Side-chain requirements for a nanobody against a LigA subunit domain protein

A binder at this site has to cover a helical surface where methionine, leucine and aromatic side chains lie among charged groups, burying the former without stranding the latter away from water. The target is an extradiol ring-cleavage dioxygenase LigAB LigA subunit domain-containing protein from candidate-phylum bacteria, and the binder is a 119-residue nanobody. All structures and binding outcomes here come from computational prediction, not from measurement.

Target sequence: MDLLGFRDLVGRVMTDPDFLDELVRDPGATLADYVLSDDERAMVVQALGRVGQAPTAERARAAKAVLMKRWAM

Starting nanobody: QVKLEESGGGLVQAGRSLRLSCAASEHLLSLFAMGWFRQAPGKERESVAVIFSVGGFTSYADSVKGRFTISRDNAKKTLYLQMNSLKPEDTAVYYCAASKDFNPASRSWGQGTQVTVSS

Predicted complex (target, then binder):
Amino acid sequence: MDLLGFRDLVGRVMTDPDFLDELVRDPGATLADYVLSDDERAMVVQALGRVGQAPTAERARAAKAVLMKRWAM
Amino acid sequence: QVKLEESGGGLVQAGRSLRLSCAASEHLLSLFAMGWFRQAPGKERESVAVIFSVGGFTSYADSVKGRFTISRDNAKKTLYLQMNSLKPEDTAVYYCAASKDFNPASRSWGQGTQVTVSS
């Protein structure tokens, strides 16, 4: 049995647009299965505010842009 | 903390190619992200290219798109940066970086390798 972590969340976000839409719509319920650090959780919640502003078809690209910006810091 | 060692830097004429290598102390798929940064004299360090272990997604700085390619060899625990059509403005110290998670404070850095592109 493997616990779901941040890497699993990112993988799901990048490959499953229905999951990403549910994550935007209801982060609390959707994240309940994931073990995230306080920093990871805060980053996800903040990113979802930005990703949710994008049209549904562009949300995966918007999520990738958030990851790239954090990497570049 | 992951240990990283860059190699492959040097002096090269504009328009030519160079391949940088970064040997890691861990299997690359155990890392969240690996990539390359560079720092030119008097400038801030900037991200050049990154590859994420999940899905193998890559991203590049606009200034290197179409010229640089990031890749990895999991069996050799090695990350590569293929740099084609080099320009004098690519002159910098190039750093390999890796993260086990999304926290920038946990990012590991190599010692850097100098790339100098002469016109």

Residues are numbered sequentially along each chain, not by an antibody scheme. At the start, binder Ala33, Phe37, Val50, Ala97 and Arg107 surround target Trp71, and binder Ser47 hydrogen-bonds to it. CDR1 meets target Phe6 and Arg7, CDR2 covers a patch including target Met14, Lys64, Leu67 and Met68, and CDR3 reaches target Phe6, Met43 and Arg70. Each round mutates the running best, initially the starting nanobody.

Round 1. G35L/F52W is predicted to weaken binding greatly. Binder Gly35 only grazes target Trp71, while binder Phe52 rests on target Leu67 and Met68. The variant cannot be placed reliably on the target. Both mutations add bulk, so crowding is plausible, although neither can be blamed alone. The starting design is retained.

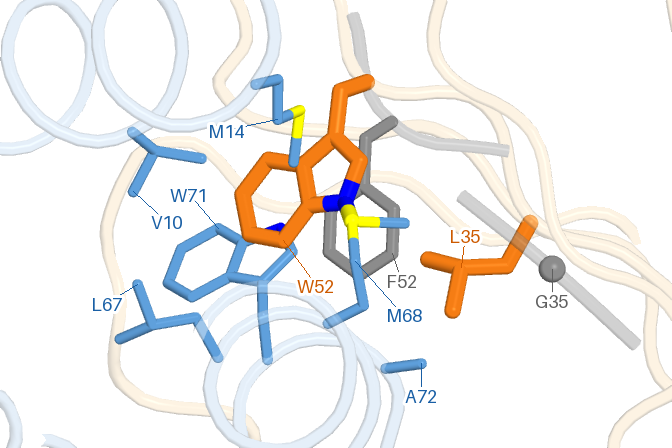
G35L/F52W with target Leu67, Met68 and Trp71, showing old side chains in gray, new ones in orange and target residues in blue. Here and below, any dashes link polar atoms that lie close in one sampled model; the description keeps to bonds found in a majority of the models.

Round 2. S53T/S99G leaves computed binding essentially unchanged. Before and after, binder position 53 just brushes target Arg7, as position 99 does target Trp71. Binder Phe32 gains contact with target Arg7 without evident benefit. Such marginal positions seem to tolerate modest changes, and the pair is not carried forward.

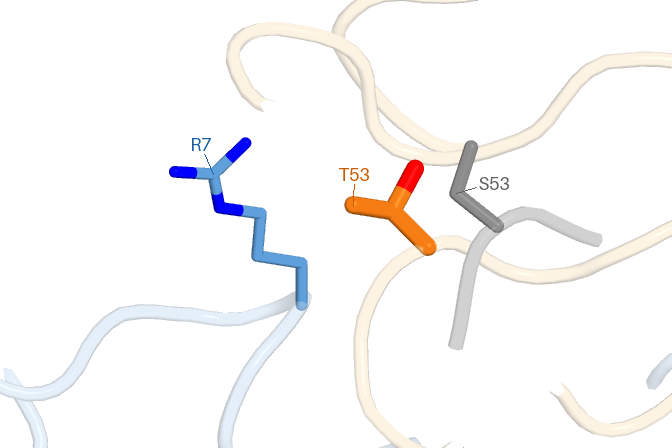
Binder mutation S53T beside target Arg7.

Round 3. With R107E, computed binding goes down sharply. Binder Arg107 lies against target Trp71 and hydrogen-bonds to its backbone, whereas the variant has no dependable binding geometry. Glutamate is shorter, oppositely charged and unable to donate a side-chain hydrogen bond, so it probably fills neither role. Arginine stays.

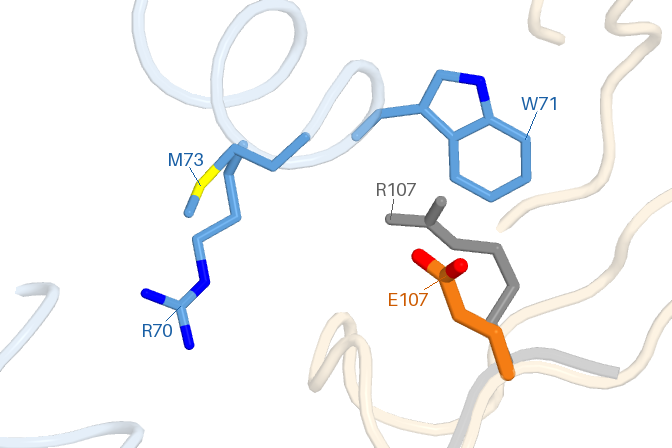
R107E overlaid on the earlier design's pose, with target Arg70, Trp71 and Met73.

Round 4. S53N/G55A is predicted to strengthen binding. Binder Asn53 gives up serine's faint contact with target Arg7, while binder Ala55 settles against target Met14, where glycine had no lasting contact. A methyl group suits the nonpolar methionine side chain and may explain the gain, though the mutations are not tested separately. Both enter the running best.

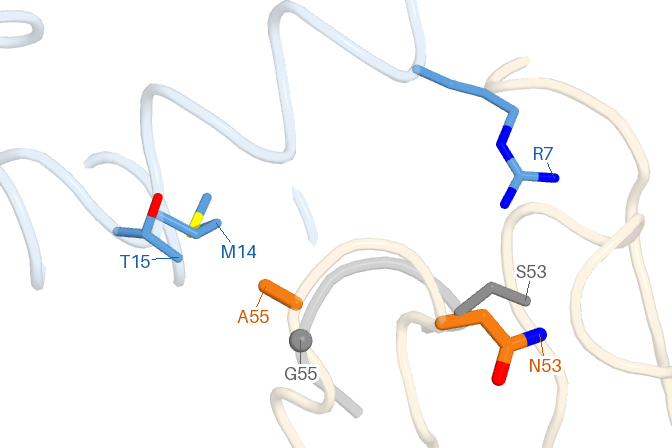
S53N/G55A with target Arg7, Met14 and Thr15.

Round 5. G35I is predicted to impair binding severely. Binder Gly35 sits at the very edge of contact with target Trp71, and with isoleucine no convincing complex emerges. The absence of a side chain probably leaves room for the indole ring, room that a branched residue would occupy. Glycine is kept.

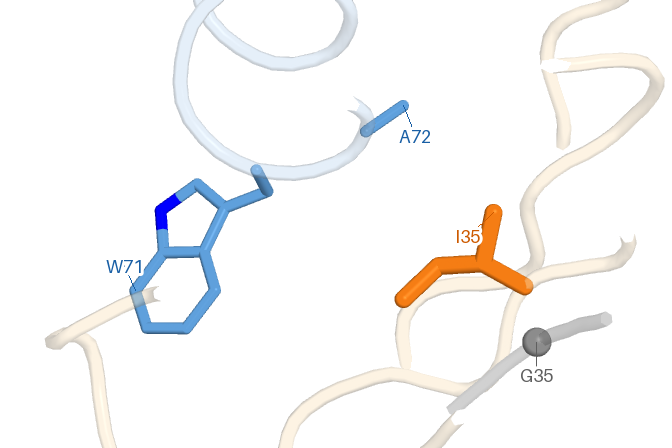
Binder mutation G35I near target Trp71 and Ala72.

Round 6. Computed binding goes down steeply with A97D/F102Y. Binder Ala97 touches target Trp71, and binder Phe102 nestles among target Phe6, Met43, Leu67 and Arg70. The variant's contacts cannot be assigned. Burying a carboxylate beside the indole, or a hydroxyl in a largely nonpolar pocket, could each be costly. Both mutations are dropped.

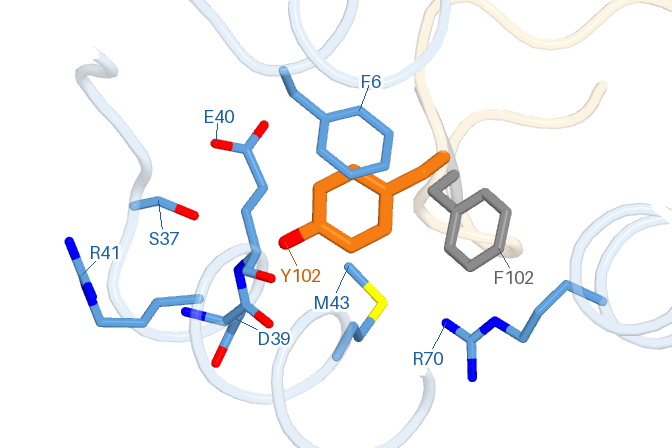
F102Y superimposed on the earlier design's pose, with target residues including Phe6, Glu40, Met43 and Arg70.

Round 7. L31I/V50I is predicted to weaken binding. Binder position 31 loses its backbone hydrogen bond to target Arg7. Binder Ile50 keeps valine's contacts with target Met68 and Trp71 and adds Ala72. Around target Trp71, binder Ser99 and Pro104 gain contacts, but the Ser47 hydrogen bond and Ala97 packing disappear; binder Phe32 also leaves target Val10. The new contacts apparently do not repay these losses, and the running best stands.

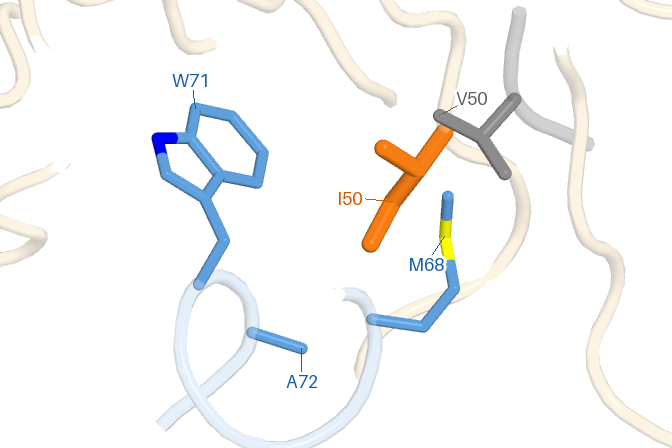
V50I with target Met68, Trp71 and Ala72.

Round 8. For L29I/A33P, the prediction is much weaker binding. In the running best, binder Leu29 makes a backbone hydrogen bond to target Arg7 and binder Ala33 abuts target Trp71. The variant's placement is uncertain. Proline removes a backbone amide hydrogen and isoleucine branches close to the main chain, so either might distort CDR1. Neither is adopted.

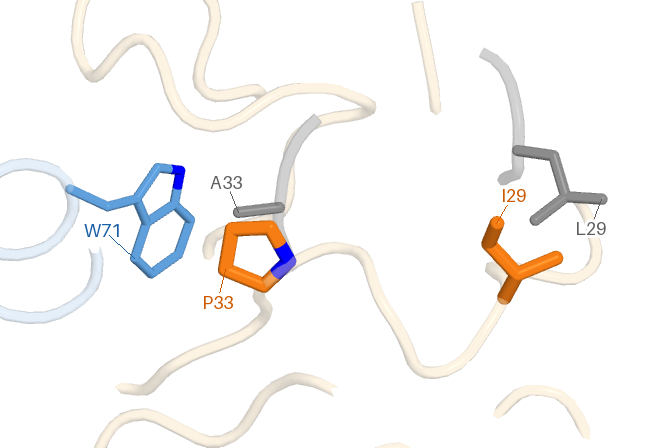
Binder mutations L29I/A33P with target Trp71.

Round 9. N53T/A55G is predicted to impair binding. Binder position 53 has no persistent target contact as either residue. Returning position 55 to glycine removes the packing against target Met14, and binder Val54 parts from target Val10. This supports a role for the alanine methyl, although position 53 again changes with it. Binder Asn53 and Ala55 remain.

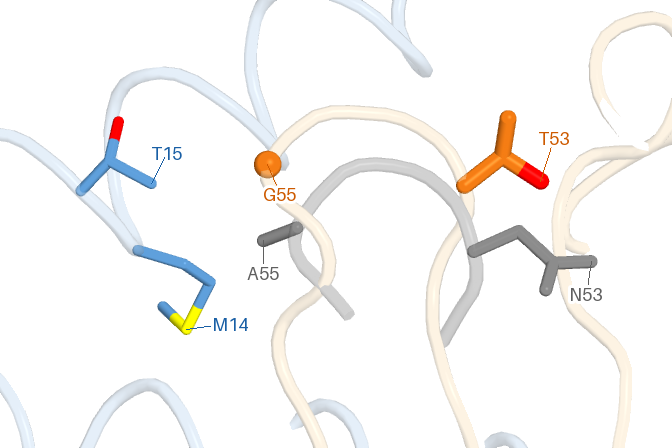
N53T/A55G near target Met14 and Thr15.

Round 10. F102R sends computed binding far down. The ring of binder Phe102 joins target Phe6, Met43, Leu67 and Arg70, and the arginine variant finds no well-defined fit. A positive charge is probably ill suited to nonpolar surroundings that already border an arginine. Phenylalanine is retained.

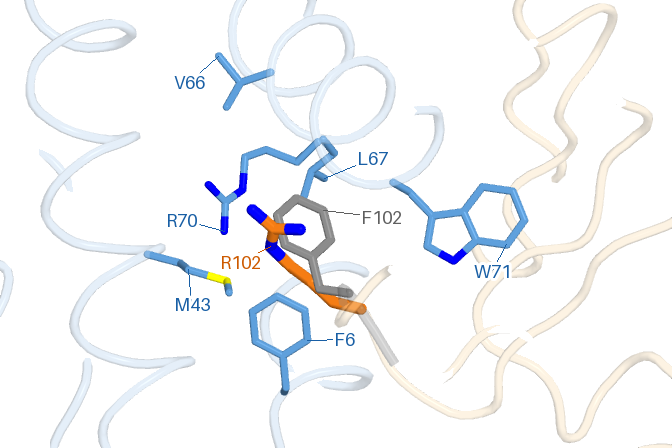
F102R among target Phe6, Met43, Leu67 and Arg70.

Round 11. With F57G, computed binding goes down. Binder Phe57 lies along target Lys64, whereas glycine scarcely reaches target Lys64 or Met68. At target Trp71, contacts from binder Phe32 and Ser99 replace the Ser47 hydrogen bond and Ala97 packing, and binder Pro104 loses target Arg70. The ring likely covers the lysine's hydrocarbon stem and may also steady CDR2. The running best is unchanged.

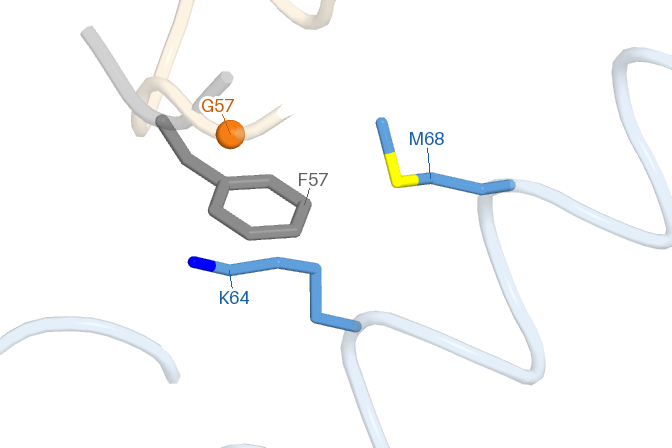
Binder mutation F57G with target Lys64 and Met68.

Round 12. A33S/A97L is predicted to weaken binding substantially. Both binder alanines press against target Trp71, and no trustworthy arrangement is found once they are replaced. Serine adds polarity and leucine adds volume, either of which could spoil a close fit around the indole. Both alanines stay.

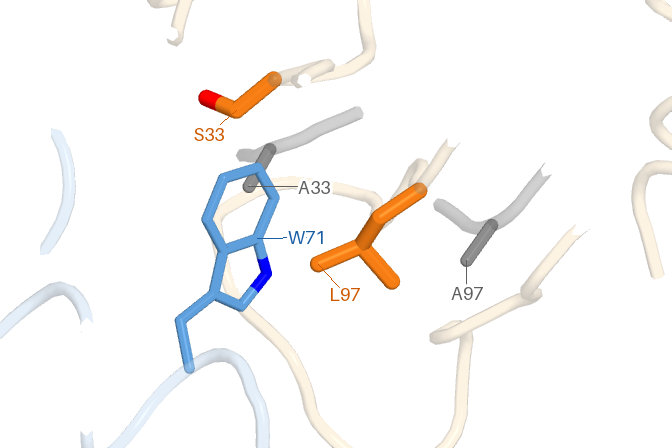
A33S/A97L beside target Trp71.

Round 13. F32L/F57W is predicted to impair binding. Binder Phe32 covers target Phe6 and Val10, but leucine merely skims target Arg7. Binder Trp57 keeps the contact with target Lys64 and adds Met14. Elsewhere, binder Phe52 gains target Met14 and binder Ser99 gains target Trp71, while binder Val54 loses target Arg7 and Val10 and binder Phe102 loses target Met43. Poorer coverage of the target's first helix may outweigh the additions. The pair is discarded.

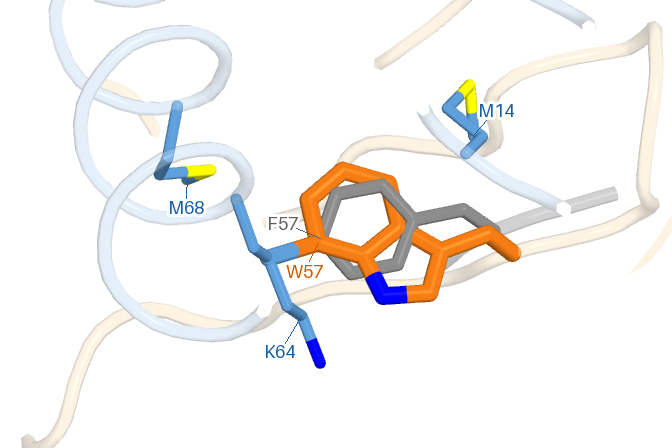
F57W with target Met14, Lys64 and Met68.

Round 14. Computed binding falls a long way with P104T/R107Y. Binder Pro104 touches target Arg70 and Met73, and binder Arg107 lies on target Trp71 while hydrogen-bonding to the backbones of Trp71 and Met73. The variant does not dock convincingly. Tyrosine is unlikely to reproduce those bonds, and losing proline may loosen CDR3. Neither mutation is kept.

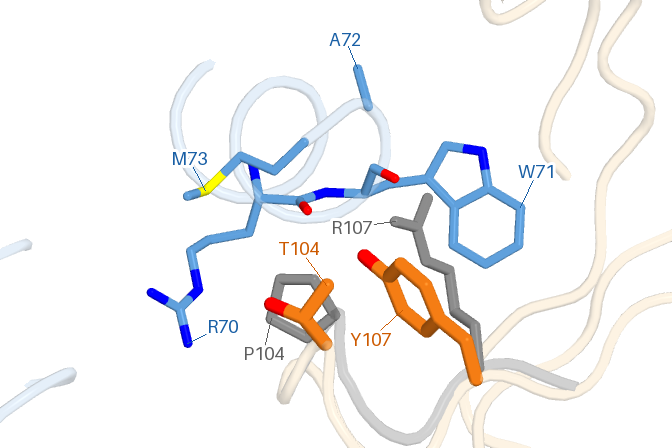
P104T/R107Y laid over the earlier design's pose, with target Arg70, Trp71, Ala72 and Met73.

Round 15. F52W/F57Y is predicted to impair binding heavily. Binder Phe52 fits against target Leu67, Met68 and Trp71, and binder Phe57 against target Lys64; the variant yields no reliable contacts. F52W also appears in round 1, which suggests that tryptophan is too large here, but it is never tested alone. Both phenylalanines remain.

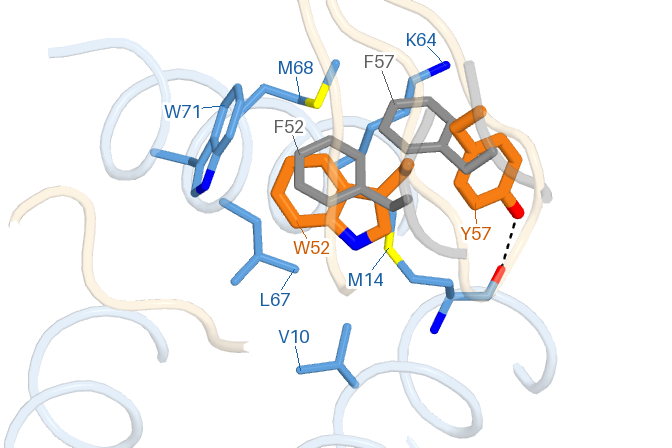
F52W/F57Y with target residues including Lys64, Leu67, Met68 and Trp71.

Round 16. V54Y is predicted to improve binding. Binder Val54 touches target Arg7, Val10 and Gly11, whereas tyrosine concentrates on Arg7, both lying against it and hydrogen-bonding to it. A backbone hydrogen bond to that arginine is gained at binder Lys100 and lost at binder Leu29. An aromatic ring with a polar tip plausibly complements arginine better than valine does. Tyr54 joins the running best.

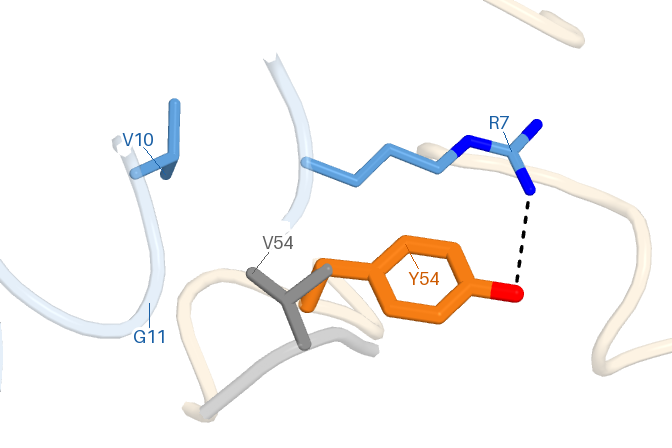
V54Y with target Arg7, Val10 and Gly11.

Round 17. With M34T/N103I, computed binding goes up. Binder position 34 remains marginal to target Trp71. Binder Asn103 hardly reaches target Arg70, but isoleucine lies against target Phe6, Asp39, Glu40 and Met43. Binder Asp101 gains a salt bridge to target Arg7, binder Phe102 trades target Glu40 for Leu67, and binder Pro104 leaves target Met73. Broader nonpolar coverage by CDR3 is a likely explanation, though a contribution from M34T cannot be excluded. Both mutations are kept.

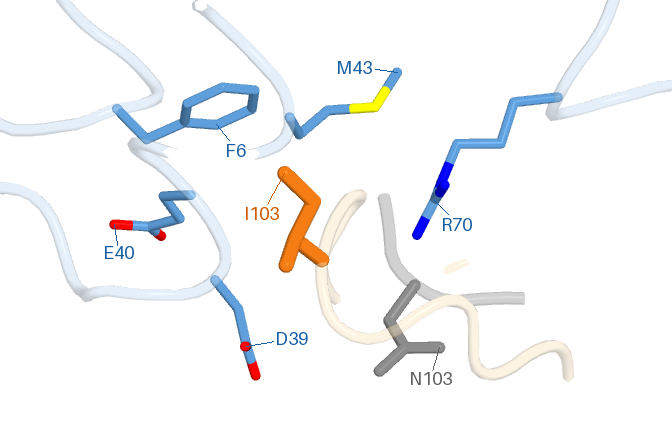
N103I with target Phe6, Asp39, Glu40, Met43 and Arg70.

The best design overall carries M34T/S53N/V54Y/G55A/N103I. It is predicted to bind far more strongly than the starting nanobody, and its interface is modelled with confidence.

Final nanobody: QVKLEESGGGLVQAGRSLRLSCAASEHLLSLFATGWFRQAPGKERESVAVIFNYAGFTSYADSVKGRFTISRDNAKKTLYLQMNSLKPEDTAVYYCAASKDFIPASRSWGQGTQVTVSS

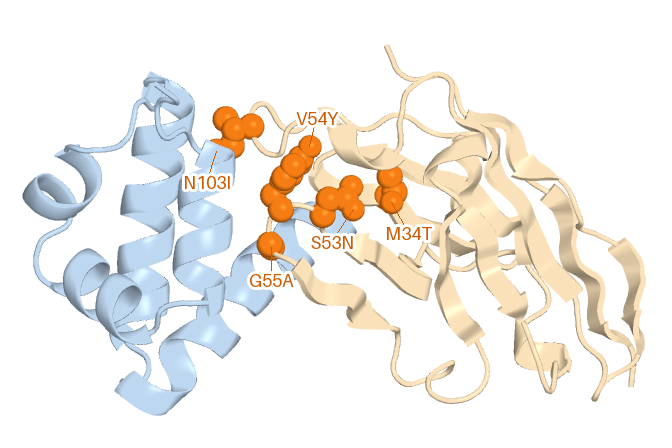
The final complex, with the target in pale blue, the binder in pale orange and side chains that differ from the start as orange spheres.

The predictions favor a binder that encloses target Trp71 without crowding it. That means glycine at binder position 35 and probably alanines at 33 and 97, with binder Phe37, Val50 and Phe52 supplying nonpolar walls and Ser47 a hydrogen bond. Binder Arg107 covers the same tryptophan and bonds to the target's terminal backbone. Phenylalanine is favored at binder position 102, among target Phe6, Met43, Leu67 and Arg70, and at position 57, along target Lys64.

The predicted gains lie around this core. Binder Tyr54 offers target Arg7 both a ring and a hydrogen bond, and paired mutations point to a small nonpolar residue at binder position 55, facing target Met14, and a branched one at 103, facing target Phe6 and Met43. The predictions disfavor bulk at binder position 35, a positive charge at 102, a negative charge at 107 and removal of the ring at 57. Less directly, they caution against tryptophan at 52, larger or charged residues at 97, and replacing binder Phe32 or Ala33.